Ranking minibinder variants against a cobalamin adenosyltransferase

The target is cob(I)yrinic acid a,c-diamide adenosyltransferase from Bacillota.

Target sequence: MLHIYSGNGKGKTTAGFGLVLRQTGYERRVAVAQFLKDGTSGELRALQALSCVKVRATRMPHGFYFQMQEQEQLETRQGIQELFAWVKDRAKECTCIFLDEVLDAVQLGLLKEEELLHFLQEHRDLEIILTGRNPSQELLDICDYHTEMVEHRHPYQKGIAARKGVEY

Starting binder sequence: GMAEIKRVILMFATSYDDTAEAALEYLNRILKIGKDSGLEGDSEVLTIQDLKDLLQALPPSEQKNWIKKIKLEIMLWLKAN

Structure prediction before any mutation:
């Protein structure tokens, strides 16, 4: 079944990892791909100790994508394509796939949505989790679960920066 | 100062009103705080000025989708810093 956690609020990635954690409680094989993240978060440190979980991330450039030179934009797209190829290989041996921030990669034009839709249609027998902003109507039409995270308040509005064990 | 600027940047990036009018209100507010605080030369304030200039150069029909992309990029940048 297809799960989409969308919205501008905090909690999308945390919700996806909650389902991953539940899968590992039954010793099911899970692949986690983090698009647009550097793979250094605390939950990955915990999950990497589990033999049933395979994790890969792609490094987010430190600047704005729209300000990058053409070669750097190309390298960013190639990194996303390599991560998605890795996901396709892991789907052959996993029952659960978590594509963290994949919707954001699609929205920025780093991954073609038609490639994502084709992958989802080929693997309807898996539990697949997508996170990010502004899922297309095509994605919403094929999903089984859609939950939107709406932010009403955040400590950053009071100048509190990201904290270890909370944001990363 | 810069803490107030970052706070308003976050408010912009998490807002649901994707109209050009709403975006310009946030961007102008950030730029005013930057000017009043003597931070006009700061890389973050200069980036906000660039975002405003790019938005105003776009045809009206393209502004809403571009604003959604920019809010996403801002959130990714805030997570990286």
């Amino acid at each position: 079944m297809l799960h989409i956690y969308s919205g501008n609020g905090k909690g999308k990635t945390t919700a996806g990892f909650g389902l991953v954690l539940r899968q590992t409680g039954y010793e099911r094989r899970v692949a986690v791909a983090q698009f647009l993240k550097d793979g250094t978060s605390g939950e990955l440190r915990a999950l990497q100790a589990l033999s049933c979980v395979k994790v890969r991330a792609t490094r987010m450039p430190h600047g704005f994508y729209f300000q990058m030179q053409e070669q750097e934009q190309l390298e960013t797209r190639q990194g996303i394509q390599e991560l998605f190829a890795w996901v396709k290989d892991r789907a052959k041996e996993c029952t659960c796939i978590f594509l963290d921030e994949v919707l954001d990669a699609v929205q920025l034009g780093l991954l073609k949505e038609e490639e994502l839709l084709h992958f989802l249609q080929e693997h309807r027998d898996l539990e697949i989790i997508l996170t990010g902003r502004n899922p297309s109507q095509e994605l919403l039409d094929i999903c089984d679960y859609h939950t939107e995270m709406v932010e009403h308040r955040h400590p950053y509005q009071k100048g509190i920066a990201a904290r270890k064990g909370v944001e990363y | 100062g810069m803490a107030e600027i970052k706070r308003v940047i976050l408010m912009f990036a998490t807002s649901y009103d994707d109209t050009a009018e709403a975006a310009l209100e946030y961007l102008n507010r950030i730029l005013k705080i930057g000017k009043d605080s003597g931070l006009e030369g700061d890389s973050e304030v200069l980036t906000i000025q660039d975002l405003k200039d790019l938005l105003q150069a776009l045809p009206p029909s393209e502004q809403k989708n571009w604003i959604k992309k920019i809010k996403l990029e801002i959130m990714l940048w805030l997570k990286a810093n």

Nothing here is measured in a lab: every structure and every effect on binding is a computed prediction.

Problem. With the starting binder as the reference, is the p.Leu72Tyr design worth pursuing for binding?

Solution. No, it is predicted to bind far worse. Leu72, in the binder's fourth helix, rests against target Asp104, Gln107 and Leu108. With tyrosine there, the binder cannot be placed reliably on the target. The rigid ring may be too bulky for this site.

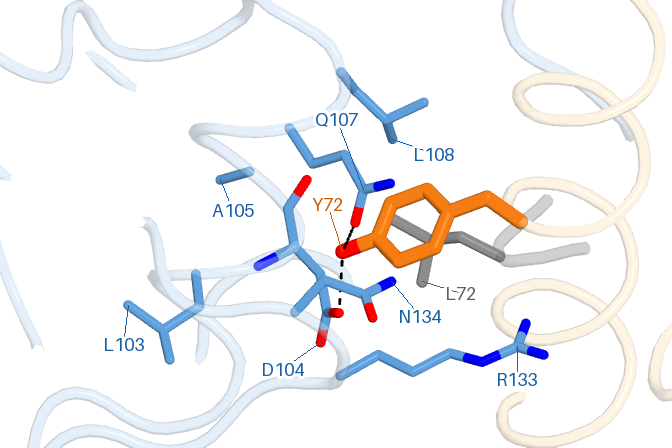
The p.Leu72Tyr swap, with the old side chain in gray, the new one in orange and target residues, including Asp104, Gln107 and Leu108, in blue. In every panel, a dashed line is a polar contact in that particular model; the text counts only contacts that most of the models share.

Problem. Say we put p.Ile70Gln into the binder. Gain, loss, or no real change in binding?

Solution. A large predicted loss. Ile70, also in the fourth helix, makes a nonpolar contact with target Phe66. Glutamine is longer and polar, but this design yields no trustworthy model of the complex, so the cause stays uncertain.

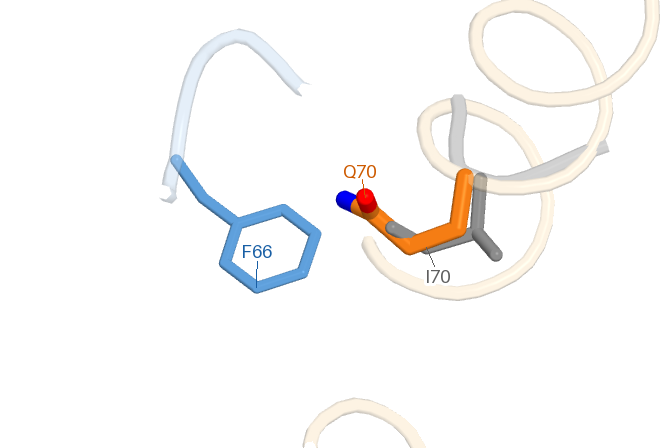
The p.Ile70Gln swap beside target Phe66.

Problem. Would you keep the p.Ile70Thr design or drop it?

Solution. Either way; predicted binding hardly shifts, and the reference stands. The smaller threonine gives up the contact with target Phe66, and binder Arg7 loses its hydrogen bond to the backbone of target Gln157. Neither appears essential, so glutamine's trouble probably goes beyond the removal of isoleucine.

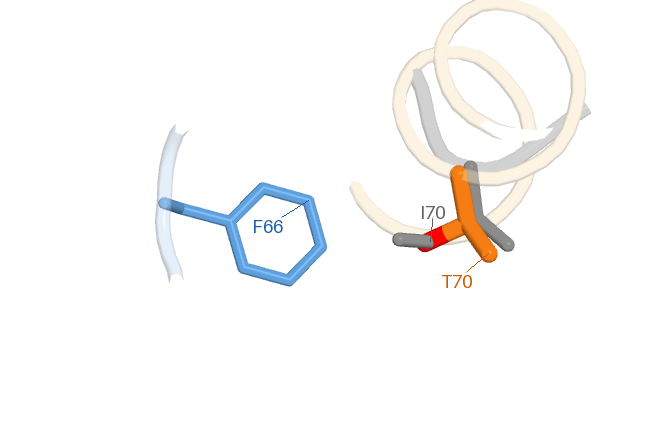
The p.Ile70Thr swap beside target Phe66.

Problem. Would the p.Asp50Ile design bind better or worse than the reference?

Solution. Neither; it is modelled as about the same, so Asp50 stays. This position in the binder's third helix only grazes target Gln67 with either side chain. Trading a charge for a hydrocarbon plausibly matters little with so light a contact.

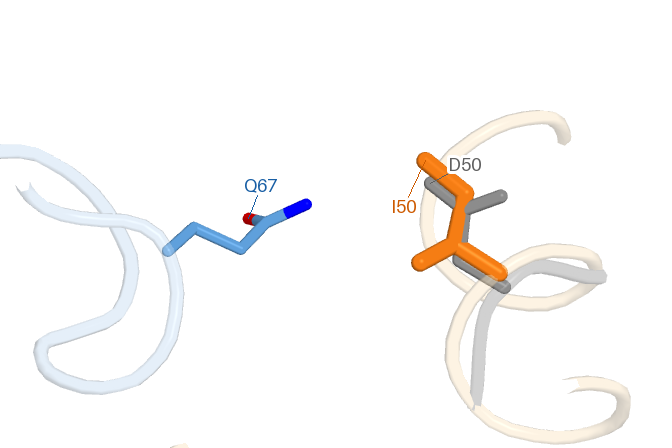
The p.Asp50Ile swap near target Gln67.

Problem. Is p.Lys79Arg worth pursuing for binding?

Solution. Yes, it is predicted to bind better and becomes the reference. Lys79, at the end of the binder's fourth helix, forms a salt bridge with target Glu101. Arginine keeps that bridge, adds a hydrogen bond to the backbone of target Leu36 and lies against target Lys37. Its broad guanidinium group can serve several partners at once, which seems to outweigh the nearby positive charge of Lys37.

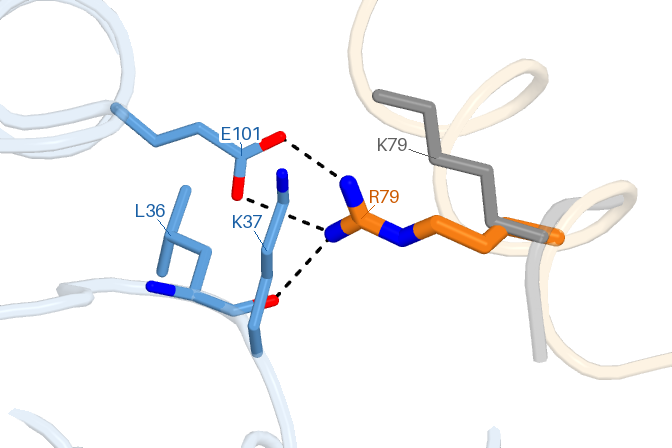
The p.Lys79Arg swap with target Leu36, Lys37 and Glu101.

Problem. Suppose we introduce p.Leu10Tyr. Gain, loss, or no real change?

Solution. A predicted gain, and the swap is carried forward. Leu10, in the binder's first helix, touches target His154 and Tyr156. Tyrosine retains both, reaches target Gln157 and Glu151, and hydrogen-bonds to the latter. Meanwhile, binder Thr14 loses its hold on Glu151, and the backbone of binder Lys68 loses a hydrogen bond to target Gln107. A broad ring with a polar tip apparently more than repays those losses.

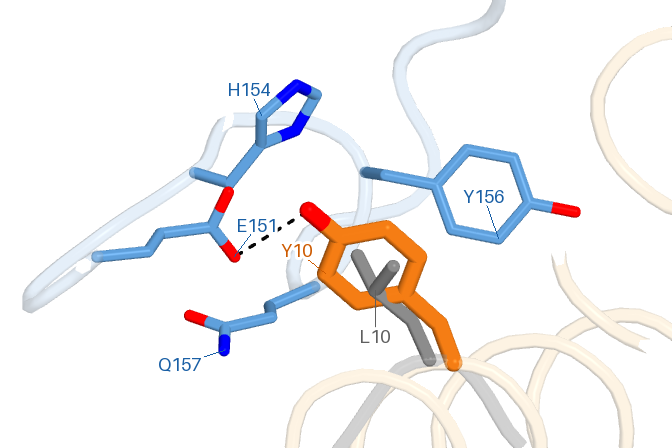
The p.Leu10Tyr swap with target Glu151, His154, Tyr156 and Gln157.

Problem. Would you keep p.Leu54Arg or drop it?

Solution. Either way; computed binding is about level, and the reference retains Leu54. Both side chains meet target Phe66 from the binder's third helix, so arginine's hydrocarbon stem may stand in for leucine. Binder Asp50 gains a hydrogen bond to target Gln67 and binder Lys69 meets target Gln107, without evident benefit.

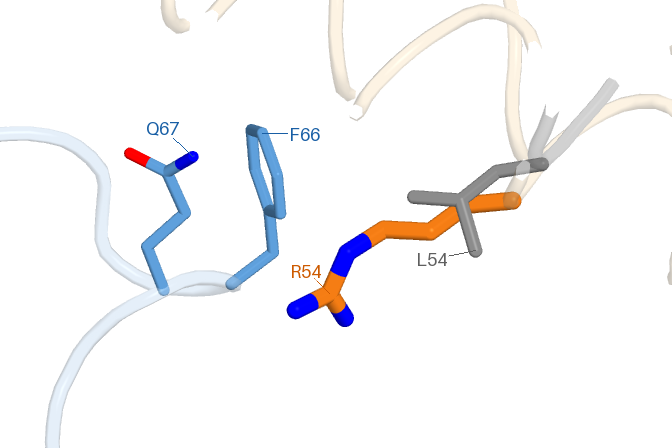
The p.Leu54Arg swap near target Phe66 and Gln67.

Problem. Would p.Arg79Tyr bind better or worse than the reference?

Solution. Far worse, by prediction, so Arg79 stays. Tyrosine makes no lasting contact, forfeiting arginine's interactions with target Leu36, Lys37 and Glu101. A neutral ring cannot replace the salt bridge, which likely explains much of the drop. A new hydrogen bond from binder Asp50 to target Gln67 does not compensate.

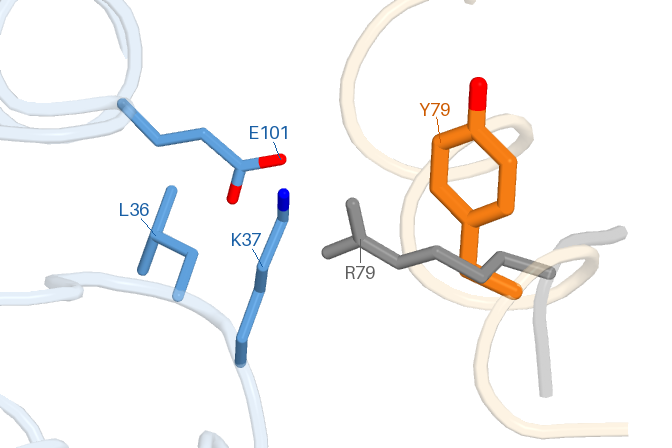
The p.Arg79Tyr swap with target Leu36, Lys37 and Glu101.

Problem. Is the p.Leu72Ile design worth pursuing?

Solution. Yes, modelled binding improves, making this the reference. Isoleucine keeps leucine's contacts with target Asp104, Gln107 and Leu108 and adds target Arg133. Nearby, binder Lys69 picks up target Gln107, and binder Leu76 picks up target Met60. Leucine and isoleucine are the same size but branch at different carbons, so the gain probably comes from shape.

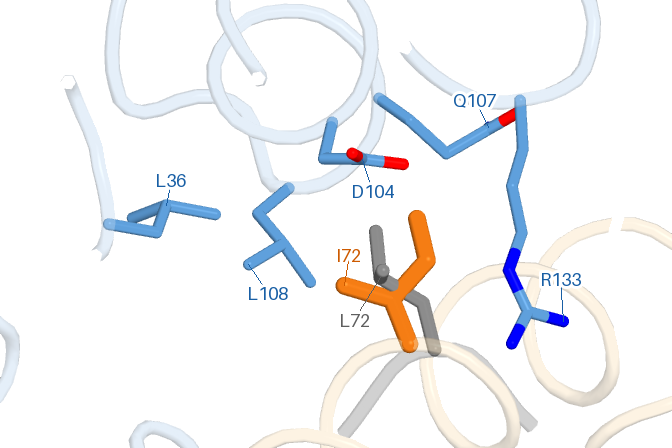
The p.Leu72Ile swap among target Asp104, Gln107, Leu108 and Arg133.

Problem. Say we build p.Leu76Phe into the binder. Gain, loss, or no real change?

Solution. A predicted loss, so Leu76 remains. From the fourth helix, either side chain touches target Leu36 and Met60. With phenylalanine, however, binder Arg79 loses its hydrogen bond to the Leu36 backbone and its contact with target Lys37. The larger ring may disturb this neighbour one helical turn away.

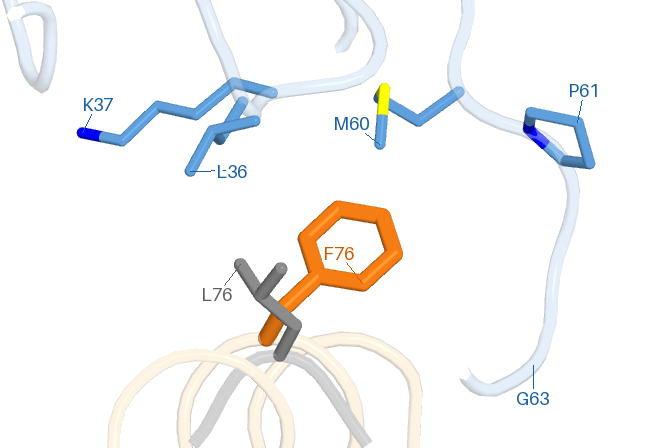
The p.Leu76Phe swap near target Leu36, Lys37 and Met60.

Problem. Would you keep or drop p.Lys69Glu?

Solution. Drop it; predicted binding suffers. Both side chains at this fourth-helix position lie against target Gln107 and Leu108. Binder Asn65 gains a hydrogen bond to Gln107, while binder Leu76 parts from target Met60. The charge reversal may matter, but these contacts offer no clear explanation.

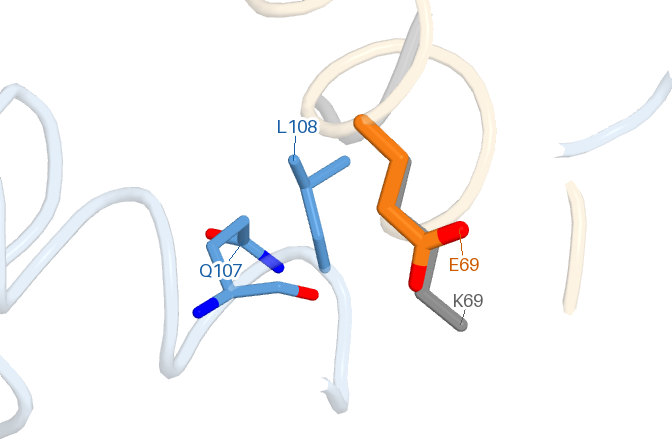
The p.Lys69Glu swap beside target Gln107 and Leu108.

Problem. Would p.Glu44Ile bind better or worse than the reference?

Solution. Better, by prediction, and it takes over as the reference. Glu44, in the binder's third helix, has no consistent partner, whereas isoleucine settles against target Phe64. Binder Thr47 now touches target Phe66, and both it and binder Asp50 hydrogen-bond to target Gln67. Binder Ile70 and Ile74 lose contact with Phe66 and Phe64, respectively. Covering an aromatic ring with a nonpolar side chain plausibly helps the third helix sit more snugly.

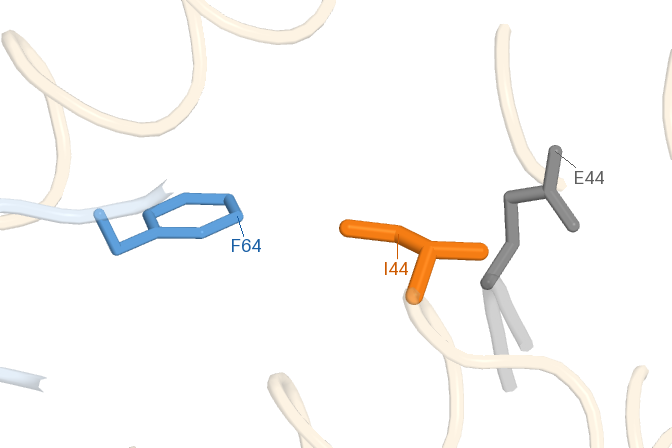
The p.Glu44Ile swap beside target Phe64.

Problem. Is p.Ile72Trp worth pursuing for binding?

Solution. No, it is expected to bind far worse. Isoleucine nestles among target Asp104, Gln107, Leu108 and Arg133, while the tryptophan design finds no dependable bound arrangement. Together with the tyrosine result, this suggests that the site has no room for a large ring.

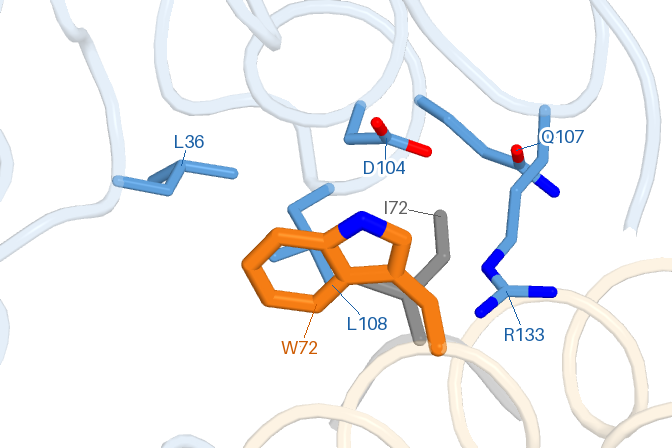
The p.Ile72Trp swap with target Asp104, Gln107, Leu108 and Arg133.

Problem. Suppose the binder carries p.Lys68Arg. Gain, loss, or no real change?

Solution. No real change is predicted, so Lys68 stays. Both positive side chains reach target Gln107 and Asn134 from the fourth helix, although binder Glu73 slips off target Leu108. Here, unlike at position 79, arginine finds no extra partner.

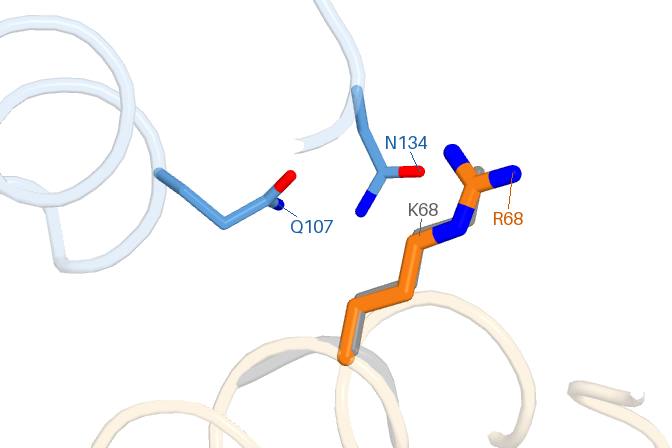
The p.Lys68Arg swap near target Gln107 and Asn134.

Problem. Would you keep the p.Thr14Val design or drop it?

Solution. Either way; modelled binding scarcely moves, and the reference is unchanged. Thr14, in the binder's first helix, only brushes target Asn8, Gly9 and Glu151, so its hydroxyl seems dispensable. Valine makes firmer contact with Asn8, while binder Thr47 loses its hydrogen bond to target Gln67 and binder Glu73 leaves target Leu108.

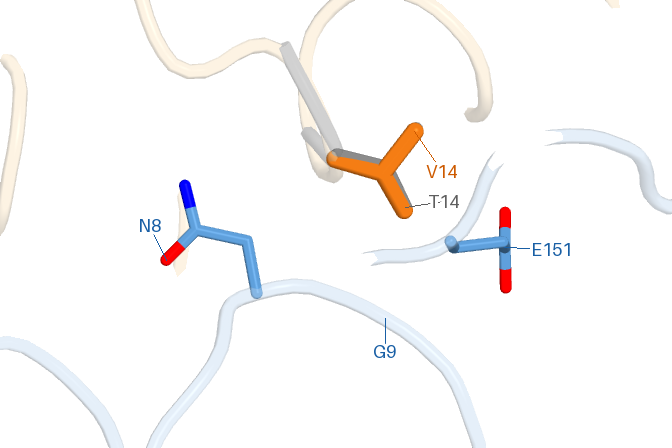
The p.Thr14Val swap near target Asn8, Gly9 and Glu151.

Problem. Would p.Glu73Ser bind better or worse than the reference?

Solution. Worse, by prediction, so Glu73 is retained. From the binder's fourth helix, glutamate lies against target Phe64, Tyr65 and Leu108 and hydrogen-bonds to the backbone of target Tyr65 and Phe66. Serine keeps only Phe64, probably being too short to reach the rest. Binder Ile74 regains Phe64, but binder Thr47 leaves Phe66, and binder Asp50 and Asn65 lose hydrogen bonds to target Gln67 and Gln107, respectively.

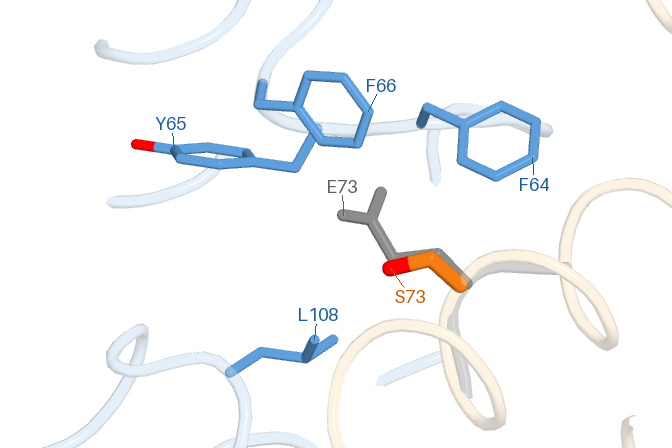
The p.Glu73Ser swap with target Phe64, Tyr65, Phe66 and Leu108.

The best design overall is p.Leu10Tyr/p.Glu44Ile/p.Leu72Ile/p.Lys79Arg. Its interface is modelled with confidence, and it is predicted to bind far better than the start.

Its sequence: GMAEIKRVIYMFATSYDDTAEAALEYLNRILKIGKDSGLEGDSIVLTIQDLKDLLQALPPSEQKNWIKKIKIEIMLWLRAN

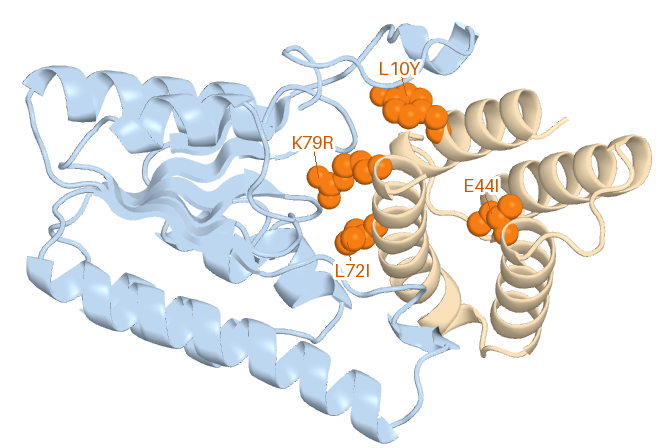
The whole final complex, with the target in pale blue, the binder in pale orange and the side chains that differ from the start as orange spheres.

Against this target, the predictions favor a binder anchored by its fourth helix. That means isoleucine at 72 against target Asp104, Gln107, Leu108 and Arg133, glutamate at 73 reaching the backbone of target Tyr65 and Phe66, leucine at 76 beside target Leu36, and arginine at 79 pairing with target Glu101. On the other helices, they favor tyrosine at 10, hydrogen-bonding to target Glu151, and nonpolar isoleucine at 44, covering target Phe64.

Binder positions 14, 50, 54 and 68 each tolerate the swap tried, and position 70 accepts threonine. The predictions argue against glutamate at 69, serine at 73 and phenylalanine at 76, and most strongly against glutamine at 70, large rings at 72 and tyrosine in place of the positive charge at 79.